# Designing an antibody against a RadC-like JAB domain

An arginine, with its long, positively charged side chain, sits in a target loop just ahead of a run of small and hydrophobic residues. The target is a RadC-like JAB domain-containing protein from Stakelama, possibly just one domain of it, and the binder is an antibody Fv. Every structure and binding effect described here is predicted by computation rather than measured.

Target sequence: MQPTLRACNDVRMIALAGIVPDPGTLPHFFAPLARARKELAVFAYRNRRGMLIGLRHCHGGLDETILPLRSVVRDALALNAASIMIAHNHPSGMSQPSKADCETTRLIARTLRPIGLWLADHWVVGREDSSSFLALGLL

Starting heavy and light chains: VH: QVQLVQSGAEVKKPGASVKVSCKASGYNFESHTIHWVRQAPGQGLEWMGWIMPELGFTNFAQIFQGRVTLTRDTSISTAYMDLNRLKSDDTAVYYCARVTHRESIHHKLAFDVWGAGTTVTVSS VL: DIQMTQSPSSLSASVGDRVTITCQASQDISKYLNWYQQQPGKAPKLLIYDASTLQTGVPSRFSGSGSGTDFTFTISSLQPEDIGTYYCQQFYYGLTFGGGTKLEIK

Folding the sequences together gives this model.
């Protein structure tokens, strides 16, 4: 029985051309989230040089993706990642972080710190604009 | 019988655009990233970019930024590569290839299936 | 970008010879290196992935080794059908092919 068909997609090694930019700028490859009709969360794994070395995506809101956090940590350790970047959209098209977004992001950041990983940024991708947790002072 | 079937040869004039198709069969199209690689006559392989069919995420080699567009239609399991403002040095065979996909933490990342290639000739 | 330097650019060998091709990465890519064969007029074909793992259906005379920055591809006993161009390709960060090694039979 294949257990992965119902929740999140697997980590895909998408260590391809381009570096995930510094947190002040939305990476171009997240752009499709702006027009997604469903809520999606994307976890991007980065090495010590900030290079994208893996990607996992999940359907549902950040709190609804529930935790792939164990899976995210396992992936990061297997990939020898140094940091994680998160992006998600709201079906409404609004880029403002929700209360649940902030609570979940804080939990993730606290979970990663003791094991030597850090949350580099979290982007909320809207139709008109995007918000960075780092730029908003919410990390 | 996993395969990628590409559209036929194209002859274009400088300044025109070309659209090459790559139809997948024998596997779940949304499970694997599709890459585009070209090869000019007598030259090596040059990576152009990739598309993640499920979500439509793309990335491109820096030299193709602004000239290449990668799209897909998941309903017919087909990926597309558009290259605009064609120059004579864009004359090449254009390949699509899929990347292996594993649920294992020991990821095999390689082009395990290639299309046969599409020759694009750009001449006056 | 990670640059891949492949040597030699061409070589000629006789049937039965041991052939060695090398590939050097400009930075540590661990074992994330693949080898492809492209016979004349055909699309590339995967031979080896993760530096040393033979793809299913590939003859055992082909092998690969190395990690970090230095990688070697070997054909233990050259056959007539092995003519073509061989490419290494890193898949650690971005994607870069080596310049290719054209293999001819004497």
């Amino acid at each position: 029985m294949q257990p992965t068909l119902r929740a999140c997609n697997d980590v895909r090694m998408i260590a391809l051309a381009g570096i995930v930019p510094d947190p002040g700028t939305l990476p171009h490859f997240f752009a499709p989230l702006a027009r997604a009709r469903k809520e999606l969360a994307v976890f991007a794994y980065r090495n010590r040089r900030g290079m994208l070395i893996g990607l996992r995506h999940c359907h549902g809101g950040l709190d609804e993706t529930i935790l792939p956090l164990r899976s995210v940590v396992r992936d990061a350790l297997a990939l020898n990642a140094a940091s994680i970047m998160i992006a998600h959209n709201h079906p409404s098209g609004m880029s403002q972080p929700s209360k649940a977004d902030c609570e979940t992001t804080r939990l993730i950041a606290r979970t990663l710190r003791p094991i030597g990983l850090w949350l580099a940024d979290h982007w909320v991708v809207g139709r008109e604009d995007s918000s960075s947790f780092l730029a908003l002072g919410l990390l | 019988q996993v395969q990628l079937v590409q559209s036929g040869a194209e002859v274009k004039k400088p300044g025109a655009s070309v659209k090459v198709s790559c139809k997948a069969s024998g596997y779940n199209f949304e499970s694997h990233t599709i890459h585009w690689v070209r090869q000019a006559p007598g030259q090596g392989l040059e990576w152009m970019g990739w598309i993640m069919p499920e979500l439509g995420f793309t990335n491109f080699a820096q030299i193709f930024q602004g000239r290449v567009t990668l799209t897909r239609d998941t309903s017919i399991s087909t990926a597309y590569m558009d290259l605009n403002r064609l120059k004579s040095d864009d004359t090449a065979v254009y390949y699509c290839a899929r990347v292996t996909h594993r649920e294992s933490i020991h990821h095999k990342l390689a082009f395990d299936v290639w299309g046969a290639g599409t020759t694009v000739t750009v001449s006056s | 970008d990670i640059q891949m330097t492949q040597s030699p650019s061409s070589l000629s060998a006789s049937v039965g010879d041991r052939v060695t091709i090398t590939c050097q990465a400009s930075q540590d890519i661990s074992k994330y290196l693949n080898w492809y064969q492209q016979q004349p007029g055909k699309a590339p074909k995967l031979l080896i992935y993760d530096a040393s793992t033979l793809q299913t259906g590939v003859p055992s005379r082909f092998s690969g080794s190395g990690s970090g920055t230095d990688f070697t591809f070997t054909i233990s006993s050259l056959q007539p059908e092995d003519i073509g161009t061989y490419y290494c390709q890193q898949f650690y960060y971005g994607l870069t092919f080596g310049g290719g090694t054209k293999l001819e039979i004497k």

Numbering runs sequentially along each chain rather than following an antibody scheme. Each design is compared with the parent sequence, meaning the best one so far.

## The heavy-chain loops

Is predicted binding increased, decreased or unchanged by heavy W50→V? Decreased. The change replaces a broad aromatic ring in CDR-H2 with a small branched side chain, plausibly removing useful packing surface. Neither the starting antibody nor this design has a reliable pose, so no particular contact explains the result. W50 stays.

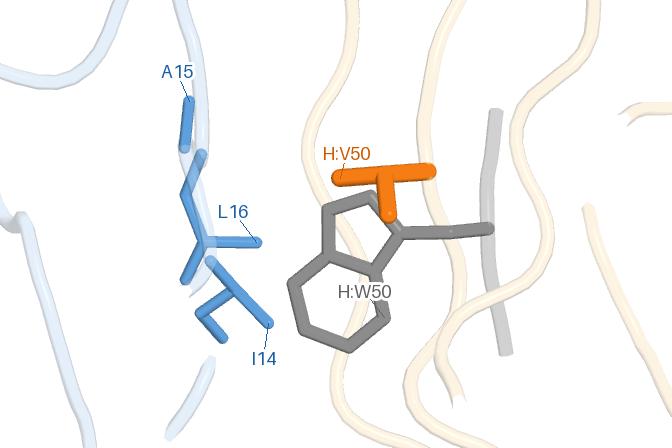
Heavy W50→V is shown near target I14, A15 and L16, with the old side chain gray, the new one orange and target residues blue. Here and below, any dashes link polar atoms that lie close in one sampled model; a bond that most other predictions lack is treated as absent in the text.

Does heavy H101→N raise, lower or preserve predicted binding? It roughly preserves it. Histidine and asparagine are both polar and can form similar hydrogen bonds, which may make them interchangeable at this CDR-H3 position. The placement remains uncertain for both, however, and the parent sequence keeps H101.

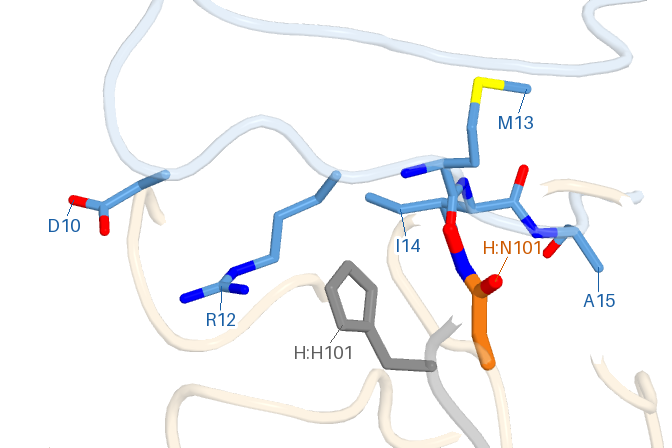
Heavy H101→N is shown with target D10, R12, M13, I14 and A15.

Do heavy S31→E and H107→R together improve modelled recognition of the target? Yes, recognition improves. A credible pose now emerges, in which heavy E31 in CDR-H1 grazes target R12, while heavy R107 in CDR-H3 makes no lasting contact. An acid near an arginine is electrostatically reasonable, but these sparse contacts explain little, and neither change can be credited alone. Both are carried forward.

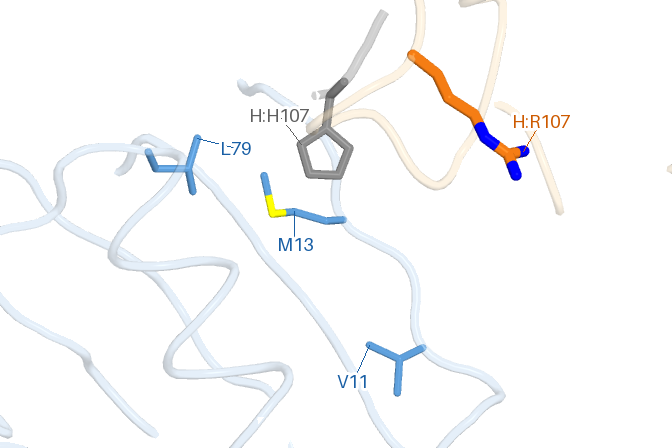
Heavy H107→R is shown with target V11, M13 and L79.

## CDR-H2 and the target strand

Is computed binding increased, decreased or unchanged by heavy E54→N? Greatly decreased. In the parent sequence, heavy E54 forms a salt bridge with target R12 and a hydrogen bond to target H57, linking a loop and a strand. With asparagine, the pose becomes unreliable. The shorter, neutral amide probably lacks the charge and reach to serve both partners, so E54 stays.

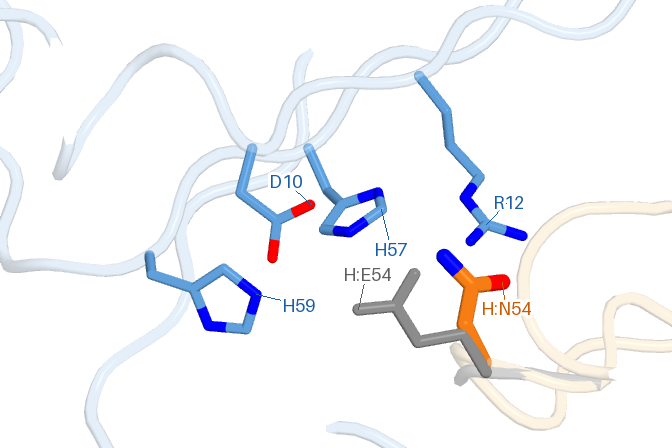
Heavy E54→N, with the variant laid onto the earlier pose, is shown beside target D10, R12, H57 and H59.

Would heavy L55→F be expected to raise, lower or preserve binding? It lowers it sharply. Heavy L55 rests against target H57, whereas the phenylalanine design has no dependable placement. Both side chains are hydrophobic, so shape is the likelier problem: a larger, rigid ring may not fit where leucine does. L55 is retained.

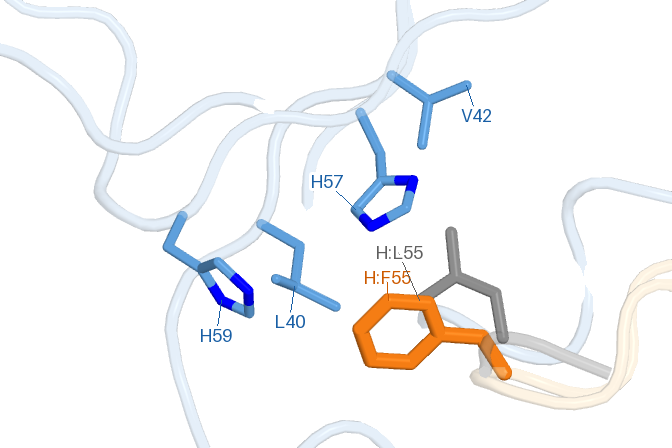
Heavy L55→F is shown with target L40, V42, H57 and H59.

## The light-chain loops

Does light L95→Y improve predicted recognition? Yes, by a large margin. Light L95, in CDR-L3, only brushes target A17, and the tyrosine has no consistent target contact in this model. The pose shifts, and heavy W50 loses its hydrogen bond to the backbone of target A17. Direct contacts do not explain the gain, though the ring may help the antibody's loops settle into a better arrangement. This design becomes the parent sequence.

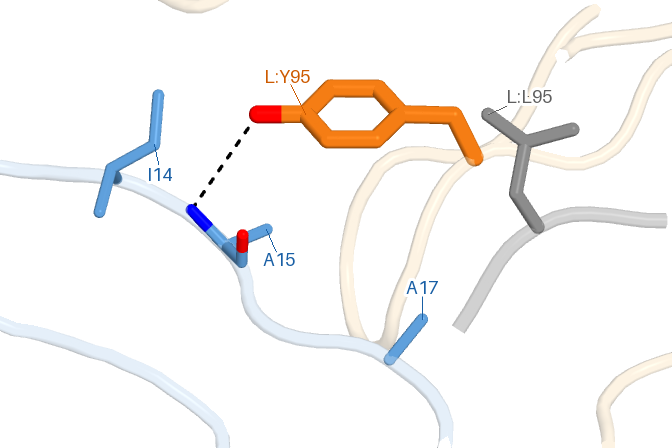
Light L95→Y is shown with target I14, A15 and A17.

Is modelled binding increased, decreased or unchanged by light Q27→Y? Decreased. Light Q27 in CDR-L1 makes only glancing contact with target R49, a loop residue, while tyrosine both lies against it and forms a hydrogen bond. That pairing looks attractive, yet the design fares worse, for reasons the contacts do not reveal. Q27 stays.

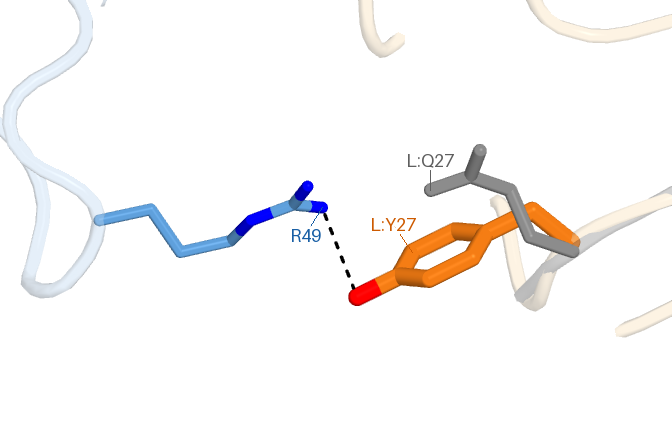
Light Q27→Y is shown beside target R49, with the old binder laid onto the new pose.

Does light G94→N raise, lower or preserve computed binding? It raises it. The CDR-L3 glycine just reaches target A17, whereas the asparagine forms a backbone-to-backbone hydrogen bond with target G18. Light Y92 also gains packing against target R49. Because the new bond uses the main chain, the benefit may come from replacing flexible glycine with a residue that steadies the loop. N94 joins the parent sequence.

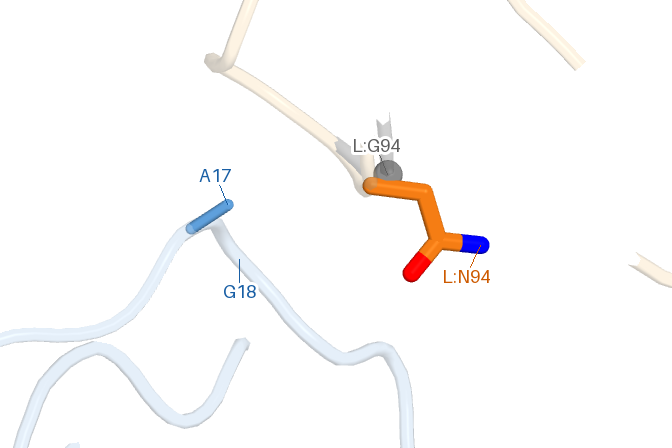
Light G94→N is shown with target A17 and G18, with the old binder laid onto the new pose.

## Along the target's hydrophobic loop

Does heavy L109→V improve modelled recognition? No, recognition worsens greatly. Heavy L109 in CDR-H3 nestles against target A15 and L16, but valine reaches only A15. Valine is still hydrophobic, so the likely cost is its shorter reach across this nonpolar stretch. L109 stays.

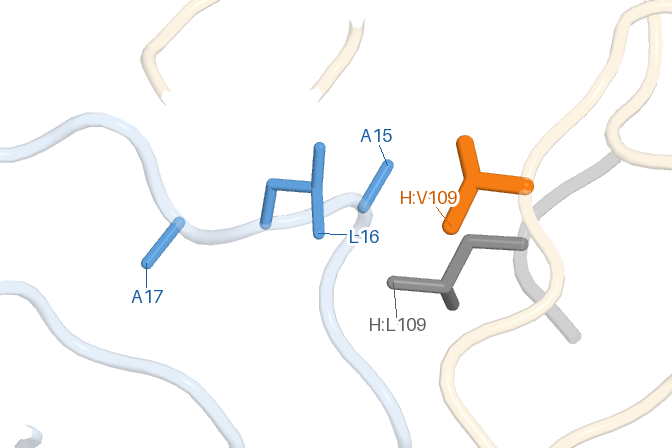
Heavy L109→V is shown with target A15, L16 and A17.

Is predicted binding increased, decreased or unchanged by heavy R102→M? Essentially unchanged. The CDR-H3 arginine skims target R12, and methionine instead skims target M13 and A15, while heavy H101 loses its packing against target I14. Removing a positive charge near R12 might offset that loss, or these contacts may simply matter little. R102 is kept.

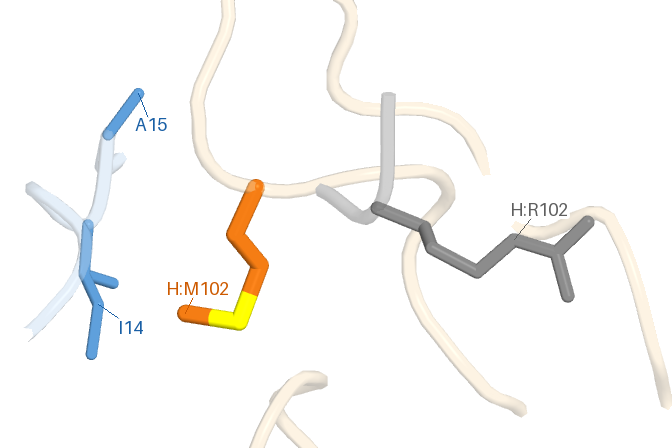
Heavy R102→M is shown with target I14 and A15, with the old binder laid onto the new pose.

Is light Y95→M predicted to raise, lower or preserve binding? It lowers it substantially. In the current parent sequence, light Y95 sits against target A17, which methionine hardly meets. Light Y92 loses its backbone hydrogen bond with target G18 and its hydrogen bond to target R49, and heavy H101 comes away from target I14. Heavy W50 gains packing on target A17 and heavy N59 bonds to the backbone of target G18, but these evidently do not compensate. Since leucine also does much worse than tyrosine here, the ring or its hydroxyl seems to support the surrounding interface in a way aliphatic chains cannot. Y95 stays.

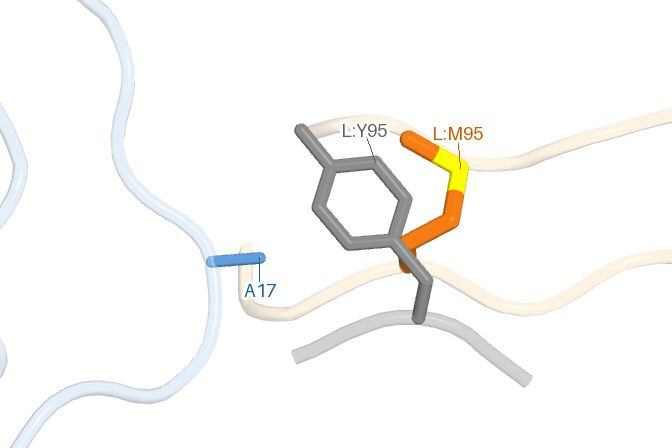
Light Y95→M is shown beside target A17.

Does heavy T33→D improve computed recognition? No, recognition becomes far worse. Heavy T33 in CDR-H1 has no persistent target contact, while aspartate forms a salt bridge with target R12. Heavy H101 again loses target I14, but the same loss is tolerated with heavy R102→M, so the contacts leave the decline unexplained. One possibility is that stripping water from another acid near heavy E31 and E54 costs more than the bridge returns. T33 is retained.

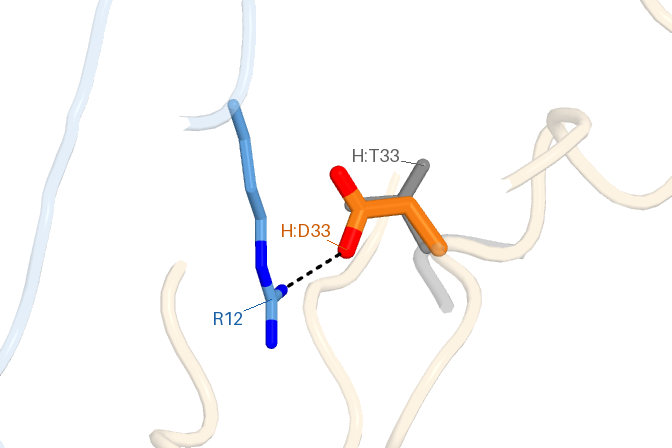
Heavy T33→D is shown beside target R12, with the old binder laid onto the new pose.

Is expected binding increased, decreased or unchanged by heavy L109→S? Greatly decreased. Leucine covers target A15 and L16, while the small, polar serine holds no steady contact. Heavy H101 loses target I14, and light Y92 loses both its packing and its hydrogen bond with target R49, although heavy R102 gains packing against target R12. Together with the valine design, this suggests that the position needs both length and hydrophobicity. L109 remains.

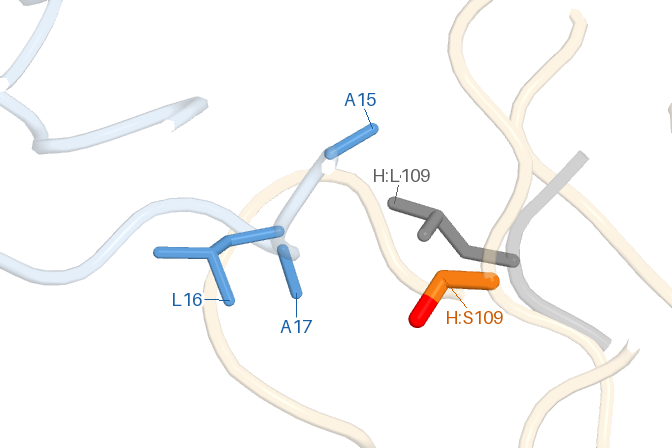
Heavy L109→S is shown with target A15, L16 and A17.

## CDR-L3 beside the target loop

Does light F91→Y raise, lower or preserve modelled binding? It roughly preserves it. Either ring makes only marginal contact with target A17 and G18. The added hydroxyl apparently finds no useful partner and causes no clash. The parent sequence keeps F91.

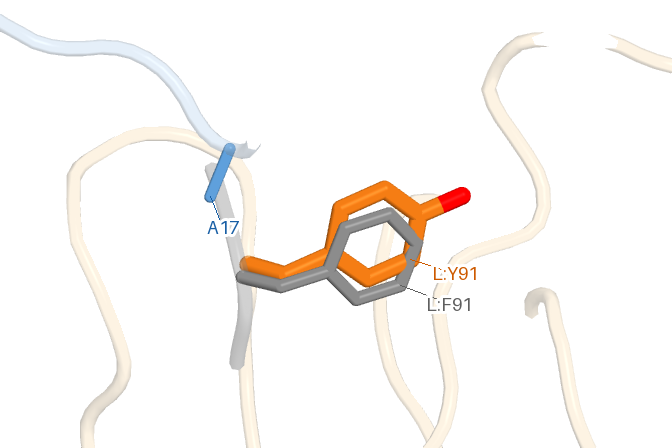
Light F91→Y is shown beside target A17.

Does light Y93→Q improve predicted recognition? Yes, recognition improves. Light Y93 lies against target I19, V20 and M51, and glutamine keeps V20 and M51 while giving up I19. Losing a contact does not itself explain a gain, but a slimmer, flexible side chain may fit more easily between the target's loop and the strand bearing M51. Q93 is carried forward.

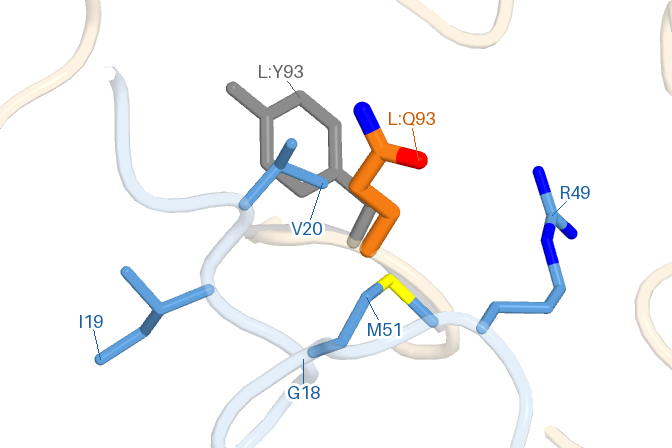
Light Y93→Q is shown with target G18, I19, V20, R49 and M51.

## The whole interface

The best design combines heavy S31→E and H107→R with light Y93→Q, G94→N and L95→Y. Its predicted binding is far better than that of the starting antibody, and its interface is modelled with confidence.

Final heavy and light chains: VH: QVQLVQSGAEVKKPGASVKVSCKASGYNFEEHTIHWVRQAPGQGLEWMGWIMPELGFTNFAQIFQGRVTLTRDTSISTAYMDLNRLKSDDTAVYYCARVTHRESIHRKLAFDVWGAGTTVTVSS VL: DIQMTQSPSSLSASVGDRVTITCQASQDISKYLNWYQQQPGKAPKLLIYDASTLQTGVPSRFSGSGSGTDFTFTISSLQPEDIGTYYCQQFYQNYTFGGGTKLEIK

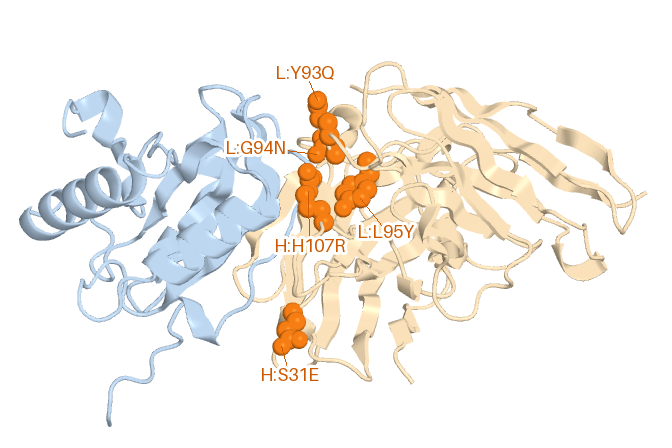
The final complex is shown with the target pale blue, the binder pale orange and the side chains that differ from the start as orange spheres.

The predictions favor hydrophobic cover along the target loop from I14 to V20. Heavy L109 spans target A15, L16 and A17, and leucine is strongly preferred there over valine or serine. Heavy W50 meets target L16, I19 and F29, supporting a large aromatic at that position. Heavy M52 covers target I14, and heavy F57 fills a patch of helix and strand made of target F29, F30, P32, L33, V42 and L55, though neither position is varied here.

Around target R12 and H57, the models favor carefully placed acids. In the final pose, heavy E31 makes the salt bridge to R12, while heavy E54 hydrogen-bonds to H57 with heavy L55 packed alongside. Heavy R107 now bonds to the backbone of target L16 and rests against target I53 and L79, although its benefit is never separated from that of E31.

In the light chain, the predictions favor a CDR-L3 whose backbone pairs with target G18 through Y92 and N94. Light Y92 also engages target R49 and M51, glutamine suits light position 93 beside target V20 and M51, and tyrosine suits light position 95 against target A17.

The models argue against shrinking heavy W50 or L109, putting asparagine at heavy 54 or phenylalanine at heavy 55, and using leucine or methionine at light 95. They also disfavor aspartate at heavy 33 and tyrosine at light 27: each gains an appealing contact with a target arginine, yet each lowers predicted binding.